Interviewer: Which surface of the target does this nanobody cover?

Designer: It covers one face of a helix and a nearby loop on a heavy metal transporter from Actinomycetota. All structures and binding effects here are computed, not measured.

Interviewer: The target sequence is: MSEQQWSATGLTCGHCSQSVTKNLSALAGVTSVNIDVKPDEASHITTIADRDLSADEVFGALRASGNYVLVR

The starting nanobody is: QWQLVESGGGLVQAGGSLRLSCTASGFSIRDYFMGWYRQTAGNEREWVALIGLEGTPVYADSVKGRFTISRDNAKNTVYLQMNSLKPEDTAVYYCTAMNLYYDHDEPYEYWGQGTPVTVSS

Numbering runs sequentially along each chain, not by an antibody scheme. How do the two meet?

Designer: The binder's F33 in CDR1, L50, L53 and E54 in CDR2, and framework residues Y37 and W47 face the helix. CDR3 reaches both helix and loop, with L100 and Y102 making backbone-to-backbone hydrogen bonds to target L70.

Interviewer: The binder's Y101, in CDR3, rests against target L70, V71 and R72. What does Y101F do?

Designer: Predicted binding is unchanged. Phenylalanine keeps those contacts and adds target A55, so the hydroxyl seems dispensable. The starting design remains the current lead.

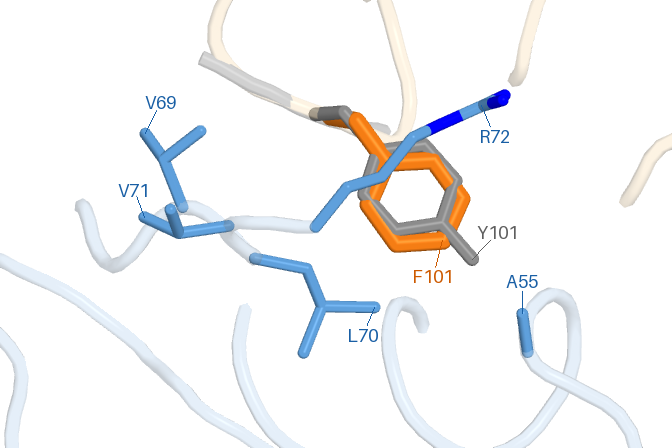
Y101F beside target A55 and V69 to R72, with the old side chain gray, the new one orange and target residues blue. Each close-up shows one of several predicted models, with close polar atoms joined by dashes; only those that persist from model to model count as bonds in the text.

Interviewer: E109, also in CDR3, forms a salt bridge with target R63. What about E109D?

Designer: Predicted affinity rises, and this variant becomes the current lead. D109 keeps the bridge and also packs against R63. Binder Y102 gains contact with target V69, while binder Y108 meets target N67 and hydrogen-bonds to target T9. The shorter acid may draw CDR3 closer.

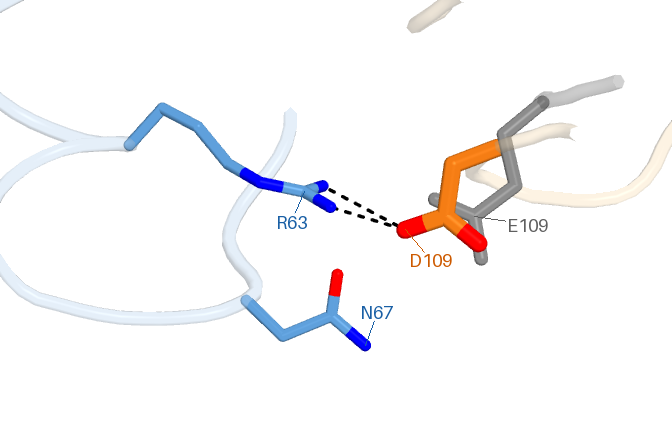
E109D with target R63 and N67.

Interviewer: L53 has a backbone hydrogen bond to target D56. How does L53R fare?

Designer: It is predicted to be tolerated, without gain, and is not kept. Arginine adds packing and a salt bridge with D56, which binder L100 now touches too, but binder Y101 loses target V71. These changes may cancel.

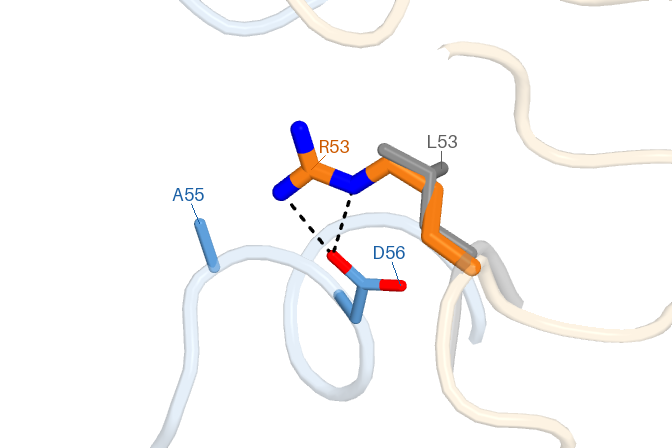
L53R with target A55 and D56.

Interviewer: And D109Q, at the salt bridge to target R63?

Designer: Predicted affinity falls sharply, and no reliable binding arrangement emerges. Glutamine can hydrogen-bond but lacks the charge shared by aspartate and glutamate, which suggests that R63 needs an acidic partner here.

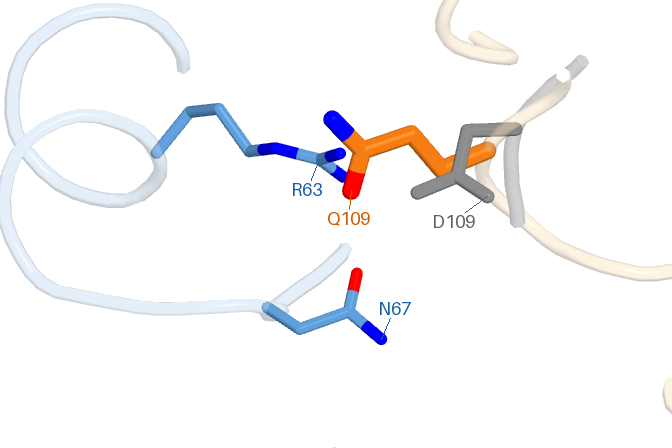
D109Q overlaid on the earlier design's pose, with target R63 and N67.

Interviewer: G52 in CDR2 grazes target D56, and Y101 lies along the target loop. What happens with G52N plus Y101I?

Designer: The pair is predicted to be highly damaging and leaves the binder's placement uncertain. Asparagine might disturb the CDR2 backbone, or isoleucine might cover the loop poorly, but their effects cannot be separated.

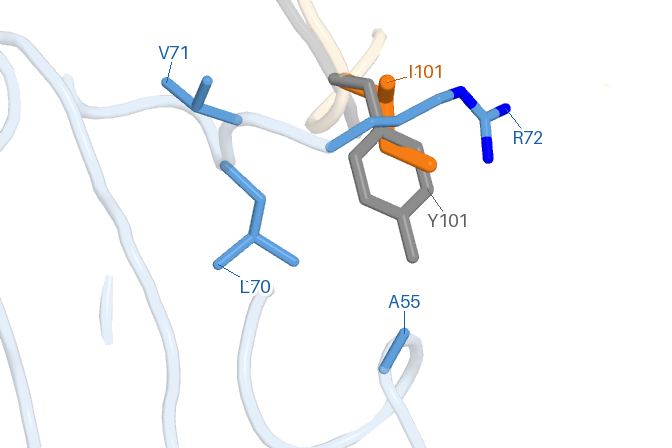
Y101I overlaid on the earlier design's pose, with target A55, L70, V71 and R72.

Interviewer: F33 sits against target D56, F59 and G60, while N99 in CDR3 brushes target F59 and V69. What of F33Y with N99R?

Designer: This variant is far inferior by the score, with no dependable model of the complex. Either a buried hydroxyl or a bulky new charge could be responsible.

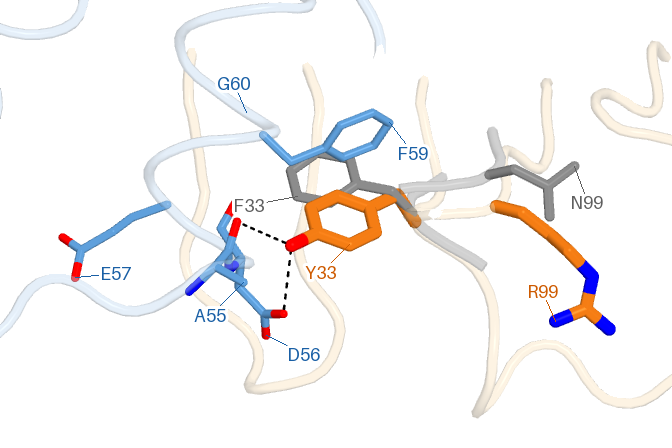
F33Y and N99R with target D56, F59, G60 and their neighbours.

Interviewer: L50 contacts target R63 and A64, and L53 has its backbone bond to target D56. Suppose L50F and L53R come together?

Designer: Predicted binding is improved, and both enter the current lead. F50 covers the same residues, perhaps more fully, and R53 brings the same contact changes as before. Since L53R alone is neutral, the gain seems to need F50, by itself or in combination.

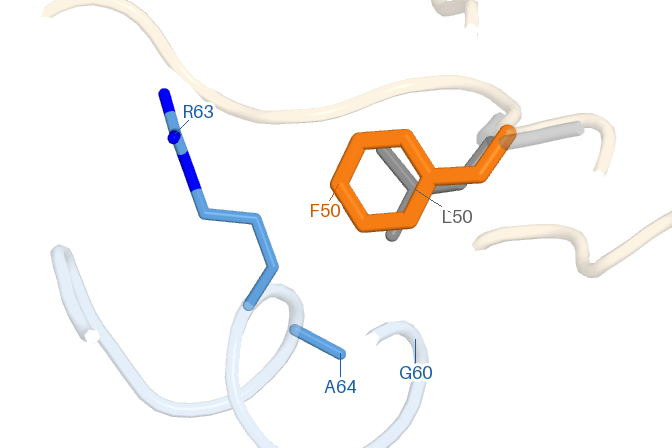
L50F with target G60, R63 and A64.

Interviewer: Y108 in CDR3 touches target T9, N67 and V69. What if Y108S accompanies F50L, which removes the ring over target R63 and A64?

Designer: Predicted affinity holds about level, so the current lead stays. L50 retains only R63, S108 hardly reaches V69, and binder Y101 regains target V71. Both substitutions may be mild, or one may offset the other.

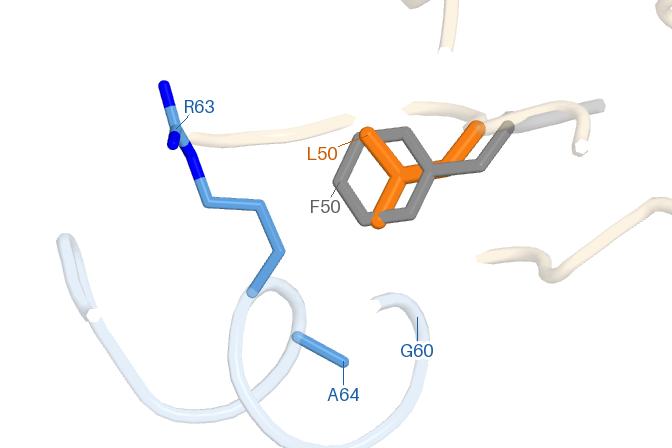
F50L with target G60, R63 and A64.

Interviewer: And Y108D alone, replacing the same tyrosine against target T9, N67 and V69?

Designer: It is expected to enhance affinity and joins the current lead. D108 keeps only V69, while binder Y101 recovers target V71. A smaller residue may let CDR3 settle differently, though the contacts do not clearly explain the gain.

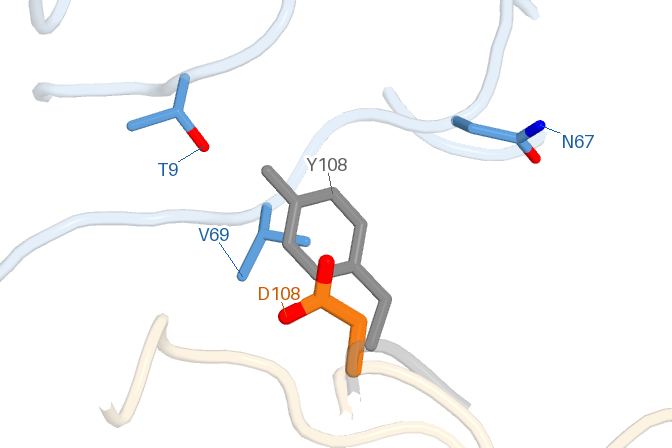
Y108D with target T9, N67 and V69.

Interviewer: F50 lies over target R63 and A64, and N99 skims target F59 and V69. How does F50Y with N99G do?

Designer: Predicted binding is greatly reduced, and the binder has no well-defined position. The hydroxyl may fit badly, or glycine may make CDR3 too flexible.

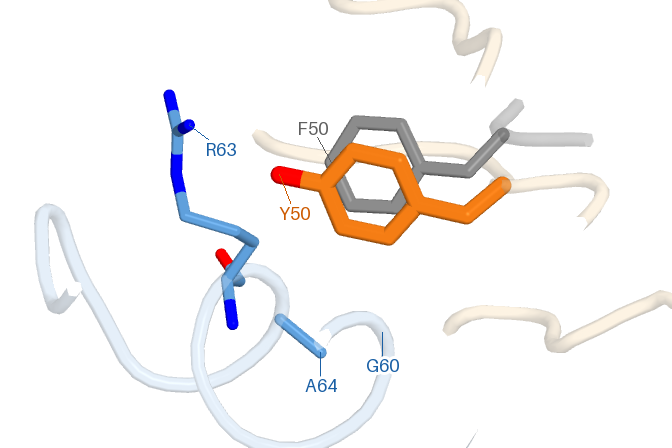
F50Y with target G60, R63 and A64.

Interviewer: What about F50Y by itself, at that same patch?

Designer: Predicted affinity again falls steeply. Y50 makes no stable target contact, and binder W47 loses target A64. The hydroxyl alone is thus enough for a large predicted loss, probably because it has no room or bonding partner there. The effect of N99G remains unknown.

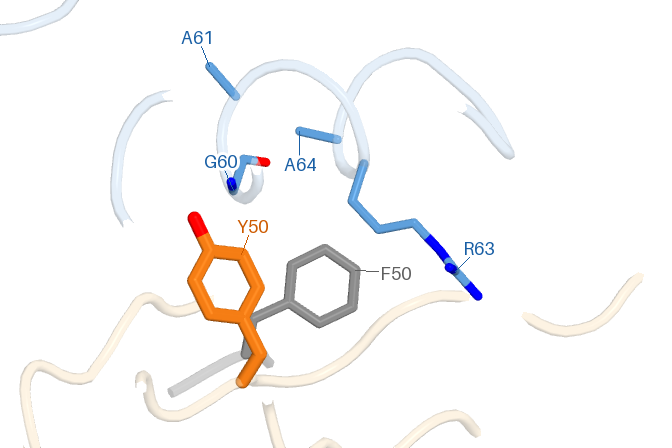
F50Y with target G60, A61, R63 and A64.

Interviewer: F33 covers target D56, F59 and G60, and M98 in CDR3 leans on target F59 and R63. What follows from F33Q plus M98Y?

Designer: By the score it is far inferior, and its docking is unresolved. Glutamine removes an aromatic surface and tyrosine replaces a flexible chain with a rigid ring, so either could spoil the packing around F59.

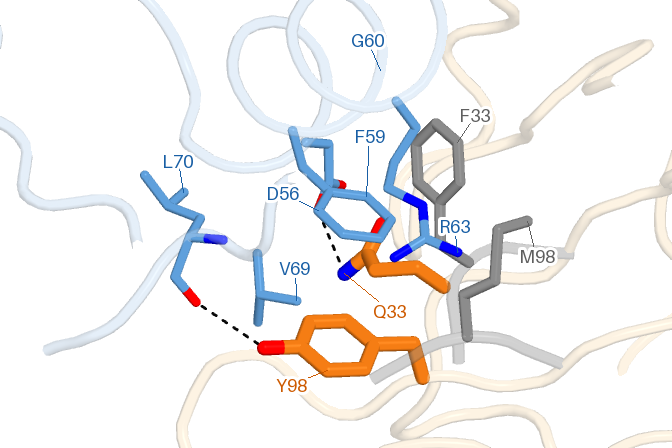
F33Q and M98Y with target D56, F59, G60, R63, V69 and L70.

Interviewer: R53 meets target D56 through packing, a salt bridge and a backbone bond. What does R53N do?

Designer: It is expected to reduce affinity. N53 keeps only the backbone bond, although binder E54 gains one to D56. Lost charge may not be the whole reason, since leucine matches arginine in an earlier design. A longer or more hydrophobic side chain may also matter.

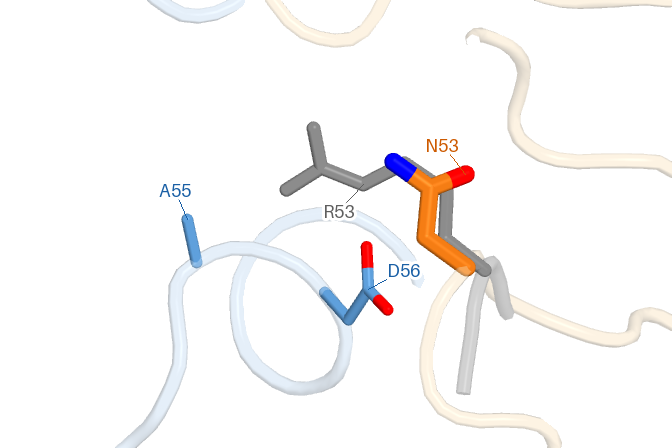
R53N with target A55 and D56.

Interviewer: G52 only just reaches target D56, while R53 pairs with it. And G52Y with R53Y?

Designer: Predicted binding is reduced. Both rings contact D56, Y52 also reaches target E57, and binder F50 adds target G60. The backbone bond survives, but the salt bridge goes and binder E54 sits near the like-charged D56. Poorer electrostatics may outweigh the added packing.

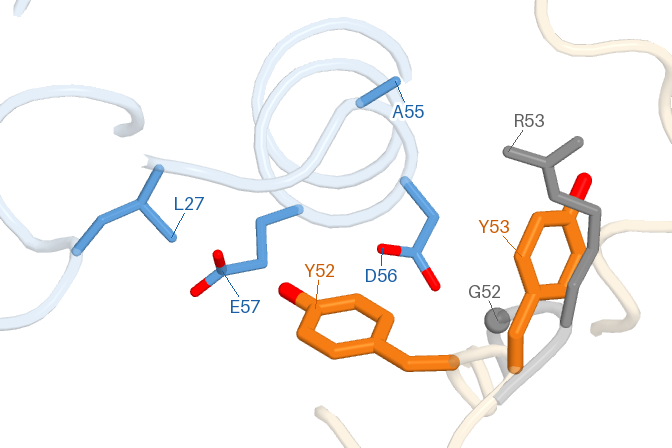
G52Y and R53Y with target L27, A55, D56 and E57.

Interviewer: H104 in CDR3 has no lasting contact with the target. How is H104P received?

Designer: It is predicted to be tolerated, leaving the current lead in place. Proline makes no stable contact either, so this position probably contributes little to the interface.

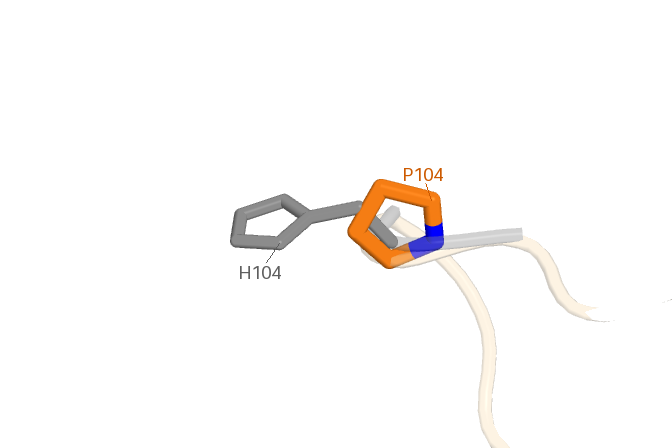
H104P, with no target residue near enough to draw.

Interviewer: Returning to the ring against target R63 and A64, what about F50Q?

Designer: Predicted affinity falls. Q50 touches R63 and hydrogen-bonds to the backbone of target G60, but binder L100 loses target A55 and binder Y101 loses target V71. The polar bond apparently cannot replace nonpolar packing.

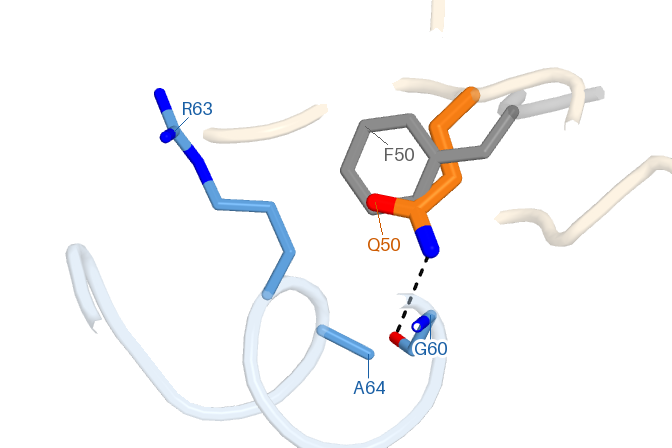
F50Q with target G60, R63 and A64.

Interviewer: L100 nestles against target A55, D56 and F59, and its backbone bonds to target L70. What does L100I change?

Designer: Predicted binding is essentially unchanged, and leucine stays. Isoleucine loses D56 but keeps the rest, suggesting that either hydrophobic shape serves.

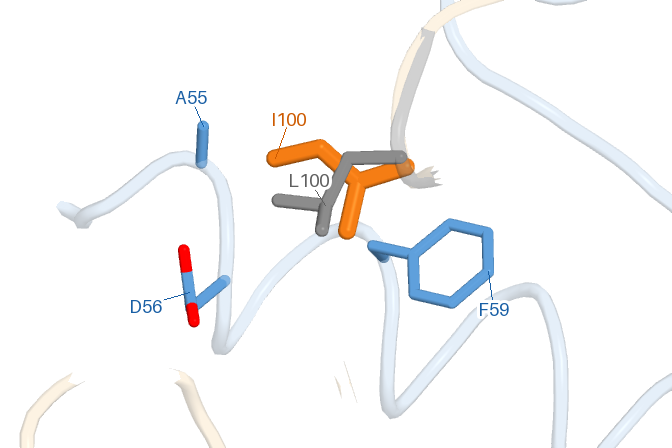
L100I with target A55, D56 and F59.

Interviewer: Y101 spans target L70, V71 and R72. What about Y101R?

Designer: That substitution is predicted to be severely damaging, with no trustworthy bound structure. It removes the ring common to tyrosine and phenylalanine, and its positive charge may repel R72.

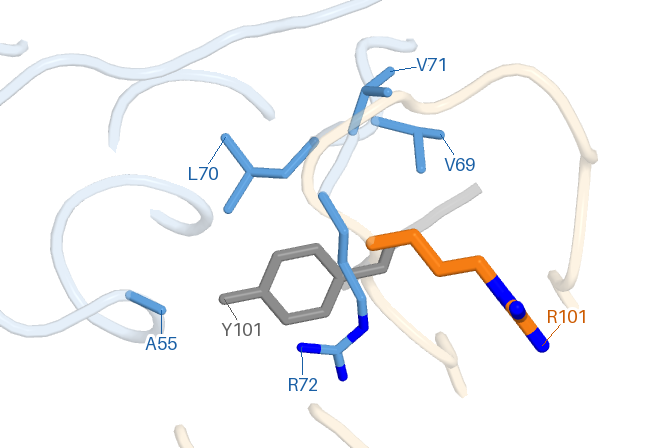
Y101R overlaid on the earlier design's pose, with target A55 and V69 to R72.

Interviewer: And Y101V at that loop contact, together with D108W, where aspartate touches target V69?

Designer: Predicted affinity falls a long way, and the contacts cannot be read with confidence. Valine may be too small or tryptophan too large, and neither can be singled out.

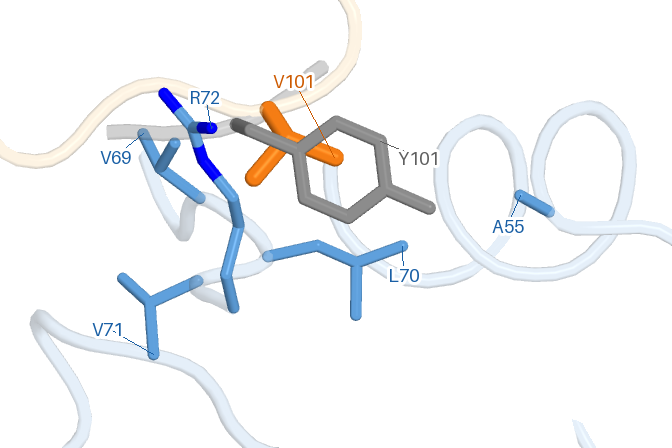
Y101V with target A55 and V69 to R72.

Interviewer: Which variant ranks highest overall?

Designer: The one carrying L50F, L53R, Y108D and E109D. It is far superior to the start by the score, and its interface is modelled with confidence.

Its sequence is: QWQLVESGGGLVQAGGSLRLSCTASGFSIRDYFMGWYRQTAGNEREWVAFIGREGTPVYADSVKGRFTISRDNAKNTVYLQMNSLKPEDTAVYYCTAMNLYYDHDEPDDYWGQGTPVTVSS

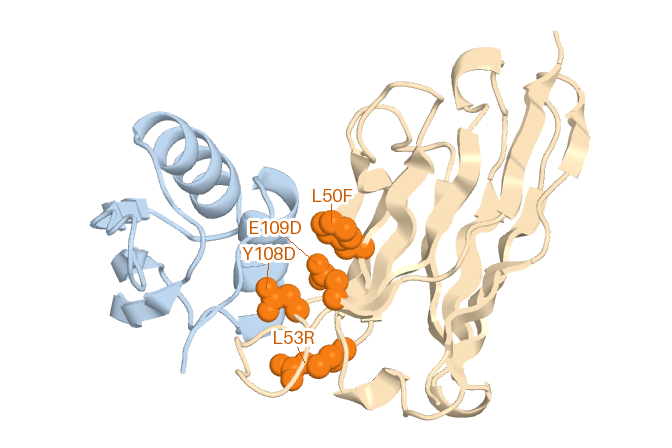
The final complex, with the target pale blue, the binder pale orange and side chains that differ from the start as orange spheres.

Interviewer: What does this target want from a binder?

Designer: Around target R63, the predictions favor an acid at binder position 109, preferably aspartate, and a nonpolar residue at 50, with phenylalanine in the best variant. Along the target loop, they favor an aromatic ring at binder 101, leucine or isoleucine at 100, and aspartate over tyrosine at 108. Arginine at binder 53 suits target D56, though it shows no advantage over leucine on its own.

The best variant also retains the binder's F33, Y37, W47 and M98 against the helix and the backbone bonds to target L70, though their separate contributions are untested. The predictions argue against glutamine at 109, tyrosine or glutamine at 50, asparagine at 53, paired tyrosines at 52 and 53, and arginine at 101.